# Reshaping a nanobody against a phage associated protein

Our starting design was a nanobody that sat with all three binding loops against a helical face of its target, a phage associated protein. Every structure and verdict here was computed, and none was measured.

The target: MSKLKLAHAATFKTEVKIPVPAGEPVAVEFEFVWMNRKAMDEFADDCDRKDRIDADLVLKITKSWGFEDEFNAENMAYLLDEYPYSGGEIISAFYQAYSAAREKN

The starting nanobody: EVQLVESGGGVVQPGGSLRLSCAASGFTFIVRNMAWYRQAAGIERELIASIRADLTINYVDSVKGRFTISRDNSENTMYLQMNSLRAEDTGLYYCARTKFFDGEVDYWGQGTLVTVSS

A model of the two together, with the target as the first chain:
């Protein structure tokens, strides 16, 4: 019997629907970083810190994105400022995709 | 600084309905798992419903089909809609924040009393 391989993919992808001022939310693919149990608990605590910077938090969970703009801290901060509900949608999509929600088909 | 404040408890006849609310503050609600526990007299607190940050919902069998848990992340509030109430549902209902993986409660509310009697 072969050895059980416990390796996981380093990242996972899902669509994030970004609310925009007029029209339907825009679907953008995000590539998220897989995080172990300790990292997931620490991320939730980091979100509670009073000195948090939201762009830094979203960057911790994100590897790349499907916007044409370069993936970097400056552009992440711009996204969260220009589309003020985007941070919550990104984080929500991360949690739903992380849990391997089997009800998603 | 974490606060969980339950409301909506009261006295109701069997078959009646109540809606409980848990207003949360002092933490980032959307990243936290939440749950309702209840405690009848002389019994330890028991989990009755949970709703995760990923929106997965679970119920114990005794309330399934009668109770509905929900959350409104924009209002930082969790709800429990209780229908078809029975005398055995009488107790103190607690809002709880739980850890992501093992469900350990890290913060409790003060509780709201639900009494089901004729």
């Amino acid at each position: 019997m072969s050895k059980l391989k416990l390796a996981h993919a380093a990242t996972f992808k899902t669509e994030v629907k970004i609310p925009v001022p007029a029209g339907e939310p825009v679907a953008v693919e995000f590539e998220f970083v897989w995080m172990n149990r300790k990292a997931m608990d620490e991320f939730a605590d980091d979100c509670d810190r009073k000195d948090r910077i939201d762009a830094d938090l979203v960057l911790k969970i994100t590897k790349s994105w499907g916007f044409e703009d370069e993936f970097n801290a400056e552009n992440m901060a711009y996204l969260l400022d220009e589309y003020p509900y985007s941070g919550g949608e990104i984080i929500s999509a991360f949690y739903q995709a992380y849990s391997a929600a089997r009800e998603k088909n | 600084e974490v606060q969980l404040v339950e409301s909506g408890g009261g006295v109701v006849q069997p078959g009646g309905s109540l809606r409980l609310s848990c207003a949360a503050s002092g933490f980032t609600f959307i990243v936290r798992n939440m749950a309702w526990y209840r405690q009848a007299a002389g019994i330890e607190r028991e989990l009755i419903a949970s709703i995760r940050a990923d929106l997965t919902i679970n119920y114990v069998d005794s309330v399934k089909g009668r109770f509905t848990i929900s959350r409104d992340n924009s209002e930082n509030t969790m709800y429990l809609q209780m229908n078809s109430l029975r005398a055995e549902d009488t107790g103190l209902y607690y809002c709880a924040r739980t850890k992501f993986f093992d469900g350990e409660v890290d913060y409790w509310g003060q509780g709201t009393l639900v009494t089901v009697s004729s």

Numbering runs sequentially along each chain, without an antibody scheme. CDR1 met the target's acidic Asp45 and Asp48, CDR2 lay along Tyr95 to Ser99, and CDR3 set phenylalanines against Met40. This design was our first lead.

## Round 1: F100I and G103N

We begin in CDR3, where Phe100 rested on the target's Met40, Tyr95 and Tyr98, and Gly103 had no lasting contact. With F100I and G103N, the design came out behind in the prediction. Its placement was too uncertain to reveal a cause.

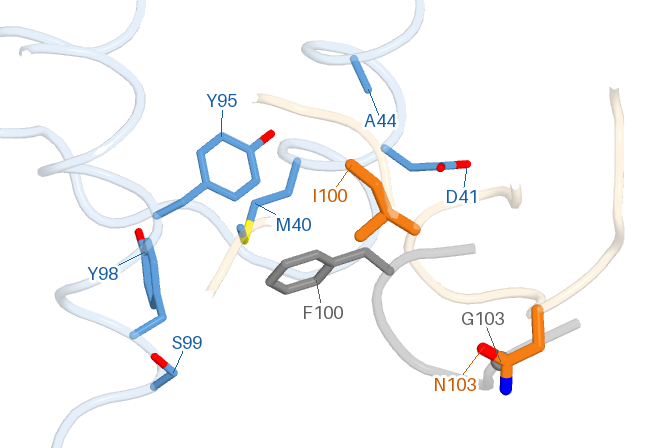
F100I and G103N near target Met40, Tyr95 and Tyr98, with old side chains gray, new ones orange and target residues blue. Throughout, dashed lines are the polar contacts of just the one model drawn; a bond that most other predictions lack is treated as absent in the text.

## Round 2: L55R, T98L and G103N

This round combined L55R, T98L and G103N. Of the old residues, only Leu55 consistently touched the target, at Gln96. The variant finished far behind in the prediction, with no reliable pose and no single substitution to blame.

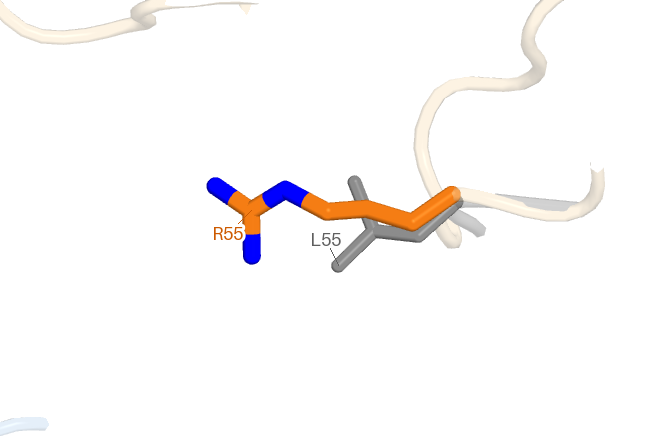
L55R, with the earlier binder overlaid on the new pose.

## Round 3: T28D

T28D replaced a CDR1 threonine that hydrogen-bonded to the target's Asp48 and Cys47 backbone. The prediction put it far behind and could not place it confidently. A negative charge beside Asp48 was probably unwelcome.

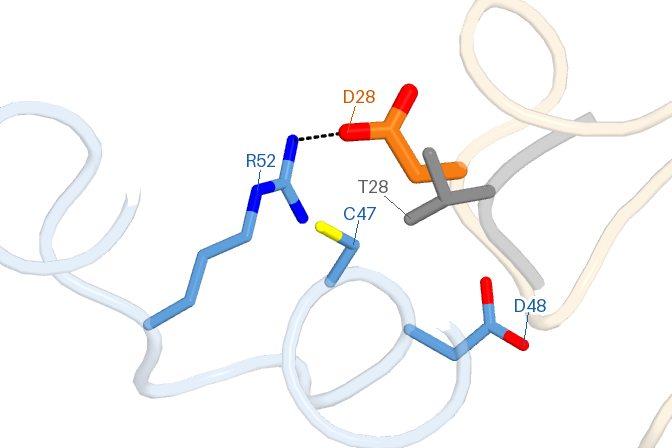
T28D beside target Cys47, Asp48 and Arg52.

## Round 4: T28S, R97K and F101P

T28S altered that threonine again, alongside R97K and F101P in CDR3. Arg97 had grazed target Asp48, while Phe101 leaned on target Arg37 and Met40. The trio fell far behind in the prediction, without a settled pose. Losing the threonine's methyl and the aromatic ring may have cost packing.

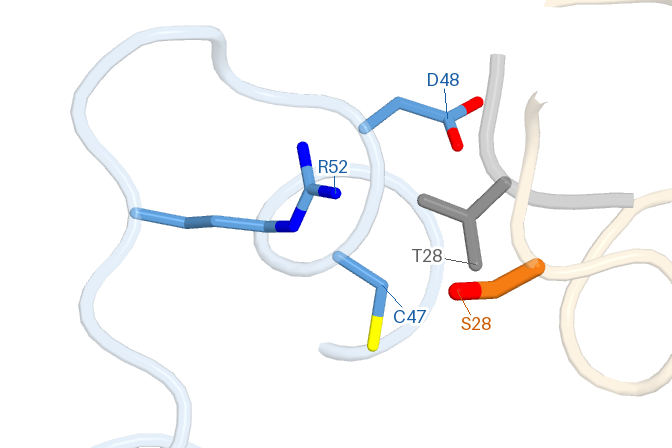
T28S beside target Cys47, Asp48 and Arg52.

## Round 5: F100Q

F100Q exchanged the ring lying on target Met40, Tyr95 and Tyr98 for a polar amide. It came out ahead in the prediction and became the current lead. Gln100 hydrogen-bonded to target Asp41, and binder Thr28 gained a bond to the target's Asp48 backbone. Engaging Asp41 plausibly outweighed leaving the tyrosines.

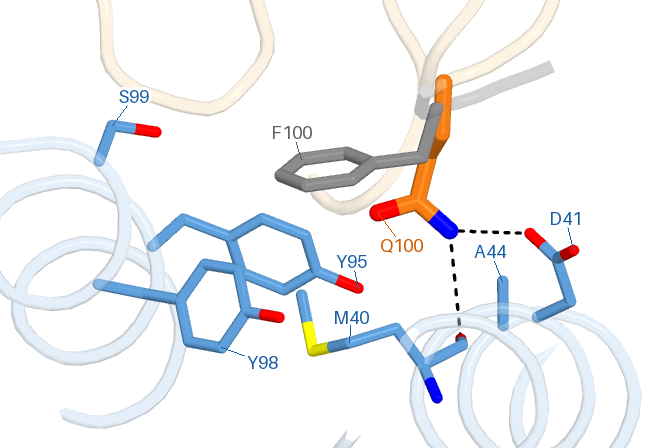
F100Q among target Met40, Asp41, Tyr95 and Tyr98.

## Round 6: I30L and D106E

I30L changed a CDR1 residue touching target Gly88, and D106E lengthened a CDR3 residue with no stable partner. The pair moved ahead in the prediction, and both were kept. Leu30 packed against target Ile91, while Glu106 stayed free. Binder Thr28 traded its new backbone bond for one to target Arg52, and binder Arg32 bonded to the target's Ala44 backbone. Leucine may have fitted this hydrophobic spot better, though neither substitution was tested alone.

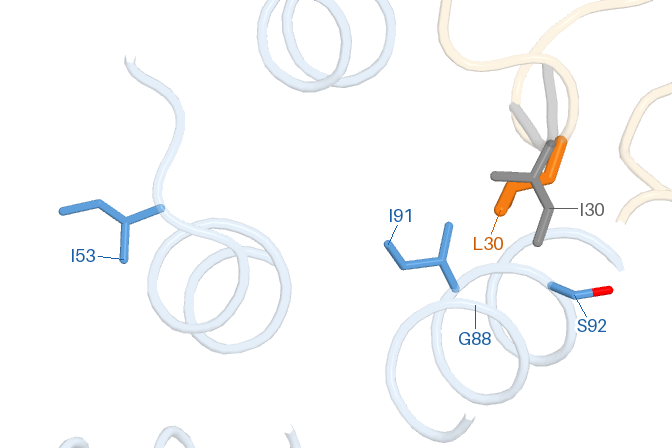
I30L near target Gly88 and Ile91.

## Round 7: T28S and R32S

T28S and R32S shortened two CDR1 residues. On the target, Thr28 had bonded to Cys47, Asp48 and Arg52, and Arg32 had formed salt bridges with Asp45 and Asp48. In the prediction this landed far behind the current lead. No dependable pose emerged, perhaps because serine lacks arginine's reach and charge.

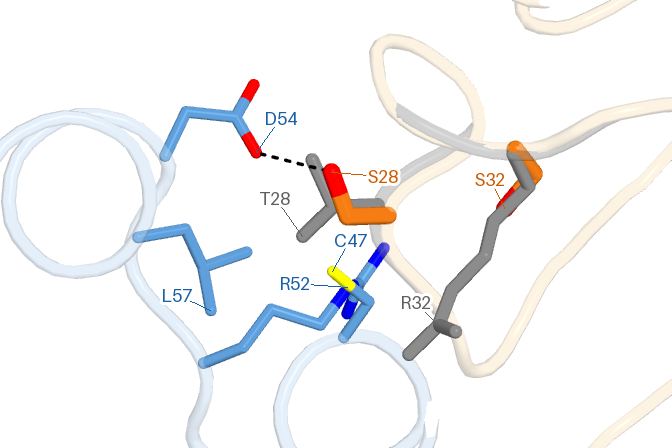
T28S and R32S with target Cys47 and Arg52, the earlier binder overlaid on the new pose.

## Round 8: K99N

K99N replaced a CDR3 lysine that had no regular contact with the target. It came out far behind in the prediction, its placement uncertain. The contacts did not explain why.

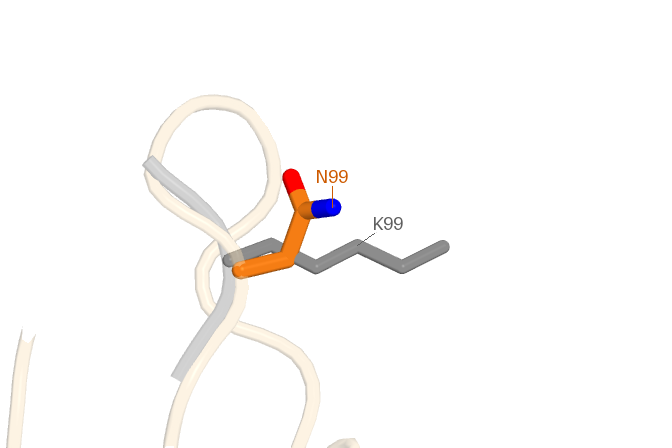
A close view of K99N.

## Round 9: F27Y, R32P and R97I

F27Y and R97I changed residues that brushed target Asp48, while R32P removed the salt-bridging arginine. The prediction left this variant far behind, with no clear pose. Proline would forfeit the charge pairing and might also distort CDR1.

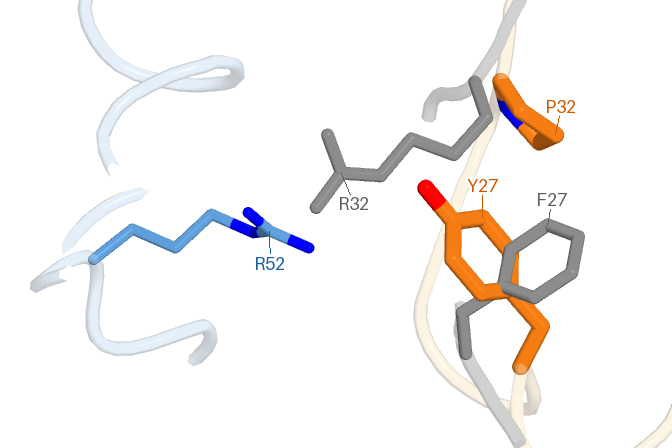
R32P and F27Y with target Arg52, the earlier binder overlaid on the new pose.

## Round 10: L30I, L55R and Q100M

L30I, L55R and Q100M spanned all three loops. On the target, Leu30 had touched Ile91, Leu55 had met Gln96, and Gln100 had engaged Met40 and Asp41. The combination ended far behind in the prediction and could not be placed reliably. Losing the amide's bond to Asp41 may have contributed.

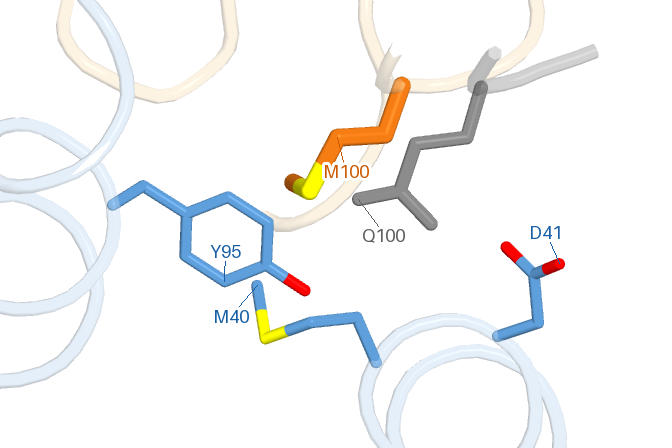
Q100M near target Met40, Asp41 and Tyr95.

## Round 11: F27R and D54I

F27R replaced the ring skimming target Asp48, and D54I removed a CDR2 aspartate that touched target Tyr95 and hydrogen-bonded to Ser99. Together they dropped far behind in the prediction, leaving the pose unresolved. Either the lost polar group or a disturbed CDR1 could have been responsible.

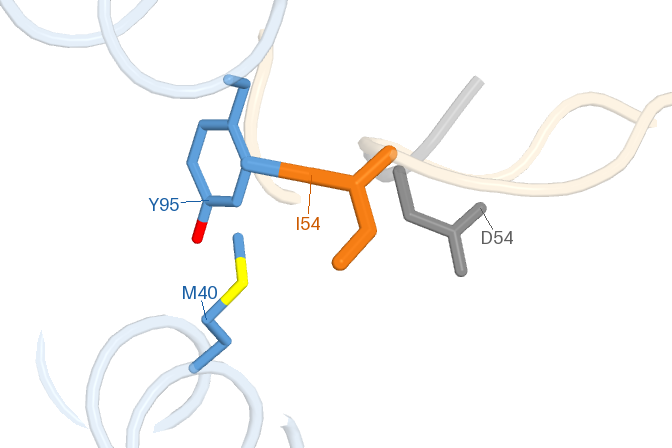
D54I with target Met40 and Tyr95, the earlier binder overlaid on the new pose.

## Round 12: V31R, R32Q and D54V

V31R enlarged a valine tucked among target Ala44, Cys47 and Tyr95, while R32Q and D54V replaced the partners of the target's acidic patch and Ser99. This design was far behind in the prediction, with no trustworthy pose. Crowding and lost salt bridges were both plausible causes.

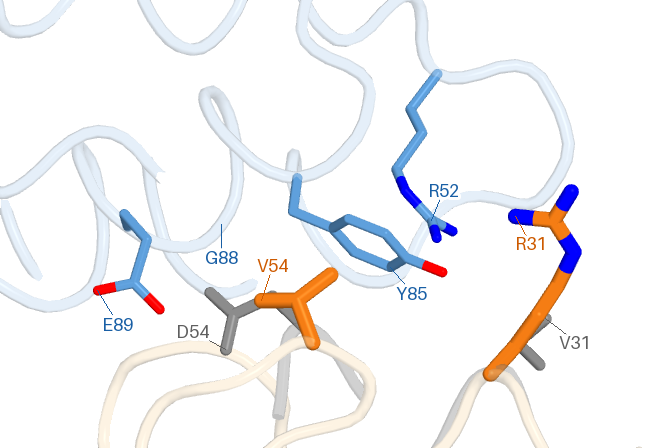
D54V and V31R with target Arg52, Tyr85, Gly88 and Glu89, the earlier binder overlaid on the new pose.

## Round 13: V31F

V31F changed only that tucked valine, keeping it hydrophobic. The prediction placed it far behind and gave no firm pose. The niche by target Ala44, Cys47 and Tyr95 was probably too small for a ring.

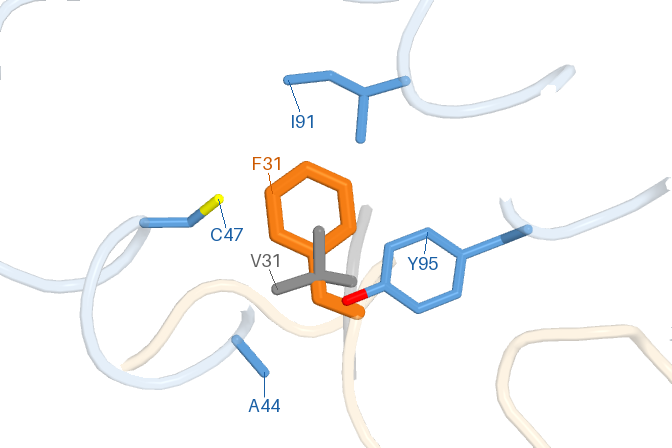
V31F among target Ala44, Cys47, Ile91 and Tyr95.

## Round 14: A53M

In CDR2, A53M lengthened an alanine resting on target Tyr95. It came out far behind in the prediction. Met53 still touched Tyr95, but binder Thr28 lost target Arg52, and binder Phe101 lost target Met40. The added bulk may have shifted the whole nanobody.

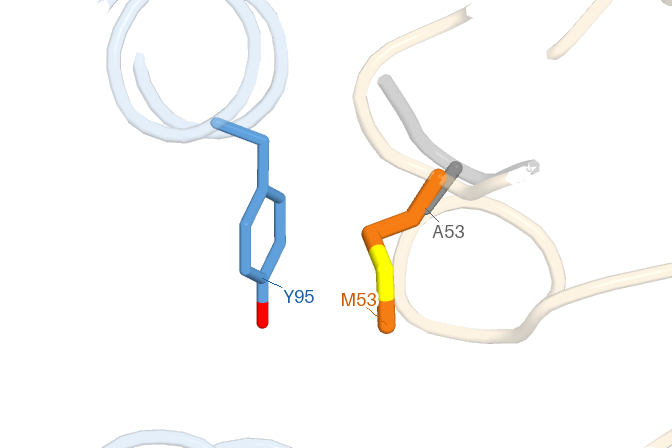
A53M against target Tyr95.

## Round 15: R32N and Q100D

R32N replaced the arginine paired with target Asp45 and Asp48, and Q100D the glutamine bonded to target Asp41. These fell far behind in the prediction, with no convincing placement. Removing a positive charge and adding a negative one likely suited this acidic helix poorly.

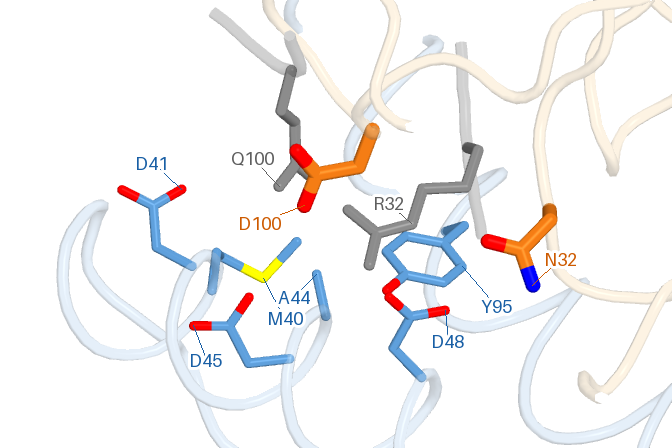
Q100D and R32N near target Asp41, Asp45 and Asp48.

## Round 16: Q100M and F101D

Q100M and F101D changed neighbours that together covered target Arg37, Met40 and Asp41. The result was behind in the prediction. Met100 lay on target Arg37 and Met40, Asp101 touched target Lys38, and both backbones bonded to Asp41. However, hydrogen bonds to target Arg52 and Ser99 vanished, and binder Glu106 approached target Asp45. That repulsion, or the missing ring, may have tipped the balance.

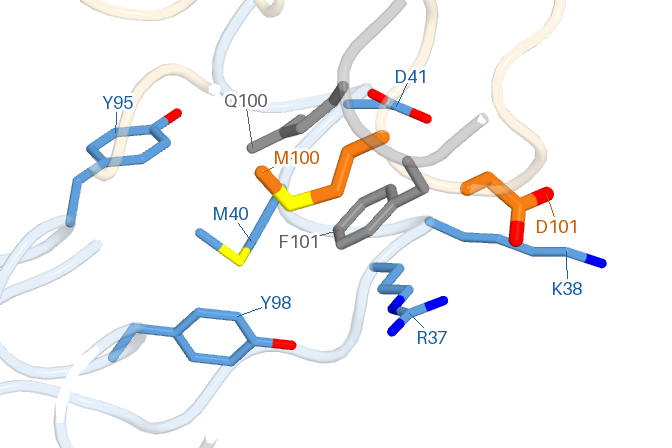
Q100M and F101D near target Arg37, Lys38, Met40 and Asp41.

## Round 17: L55R, K99N and Q100F

L55R changed the leucine on target Gln96, K99N the unpartnered lysine, and Q100F the glutamine at target Met40 and Asp41. The set came out ahead in the prediction and became the current lead.

Arg55 now hydrogen-bonded to target Gln96, and Asn99 grazed target Asp41. Phe100 lay against target Arg37, Met40 and Asp41, bonding to the last through its backbone. Binder Leu30, Asp54 and Phe101 gained packing on target Tyr95, Tyr98 and Lys38 respectively, although hydrogen bonds to target Arg52 and Ser99 were lost. Since K99N alone had trailed, and glutamine had earlier beaten phenylalanine, these substitutions probably depended on their context.

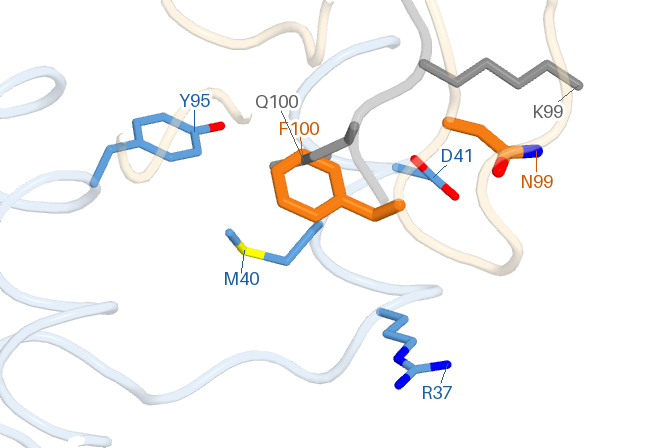
Q100F and K99N near target Arg37, Met40, Asp41 and Tyr95.

## Round 18: F27L

F27L trimmed the CDR1 ring that only skimmed target Asp48. The prediction put it far behind the current lead. Leu27 kept that faint contact, but binder Thr28, Leu30 and Asp54 lost packing on target Cys47, Tyr95 and Tyr98 respectively, despite gains nearby. The ring may have supported the loop's shape.

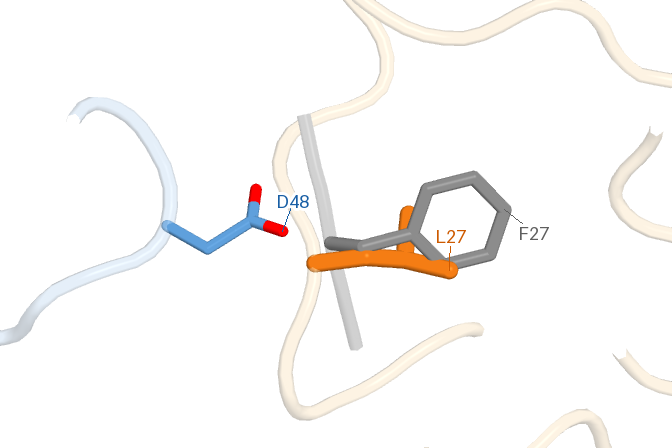
F27L beside target Asp48.

## Round 19: F100W

F100W enlarged the ring on target Arg37, Met40 and Asp41. It finished far behind in the prediction. Trp100 sat against target Met40 and Tyr95 without the backbone bond to Asp41, and binder Phe101 moved from target Lys38 to Arg37. The larger ring seemingly could not take the same seat.

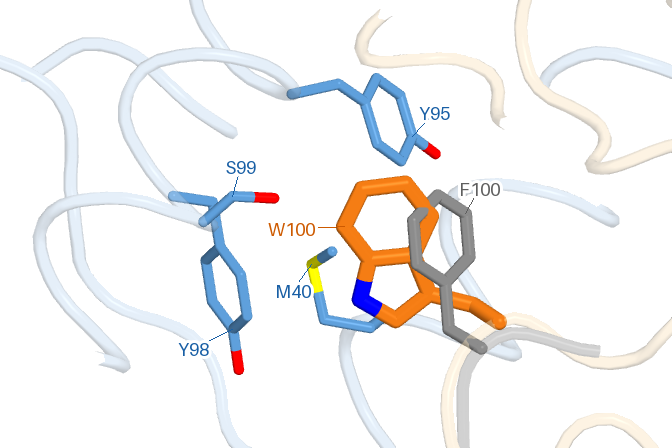
F100W with target Met40, Tyr95 and Tyr98, the earlier binder overlaid on the new pose.

## What this target wants

The best design came from round 17 and stood far ahead of the start in the prediction, with a confidently modelled interface. It carried I30L, L55R, K99N and D106E, with Phe100 restored.

Its sequence: EVQLVESGGGVVQPGGSLRLSCAASGFTFLVRNMAWYRQAAGIERELIASIRADRTINYVDSVKGRFTISRDNSENTMYLQMNSLRAEDTGLYYCARTNFFDGEVEYWGQGTLVTVSS

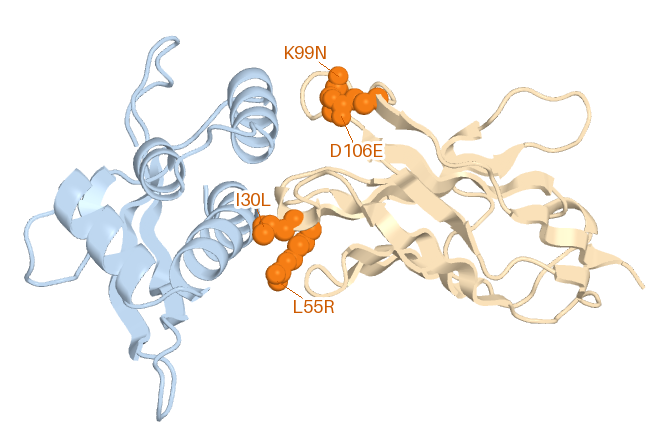
The final complex, with the target pale blue, the binder pale orange and side chains differing from the start as orange spheres.

In CDR1, the predictions favored threonine at 28 to hydrogen-bond with target Cys47 and Asp48, a small hydrophobic residue at 31, and arginine at 32 facing target Asp45 and Asp48. Phe27 mattered despite little contact, and Leu30 covered target Ile91 and Tyr95.

In CDR2, they favored a small residue at 53 against target Tyr95, with Asp54 by target Ser99. In CDR3, they favored Phe100 and Phe101 along the target's Arg37 to Asp41 stretch, with backbone bonds to Asp41, which glutamine at 100 could also engage. Arg55 and Asn99 came out ahead only together with Phe100.

The predictions argued against extra bulk at binder positions 31 and 53, tryptophan at 100, an acid at 28 and, though tested only in combinations, giving up Arg32.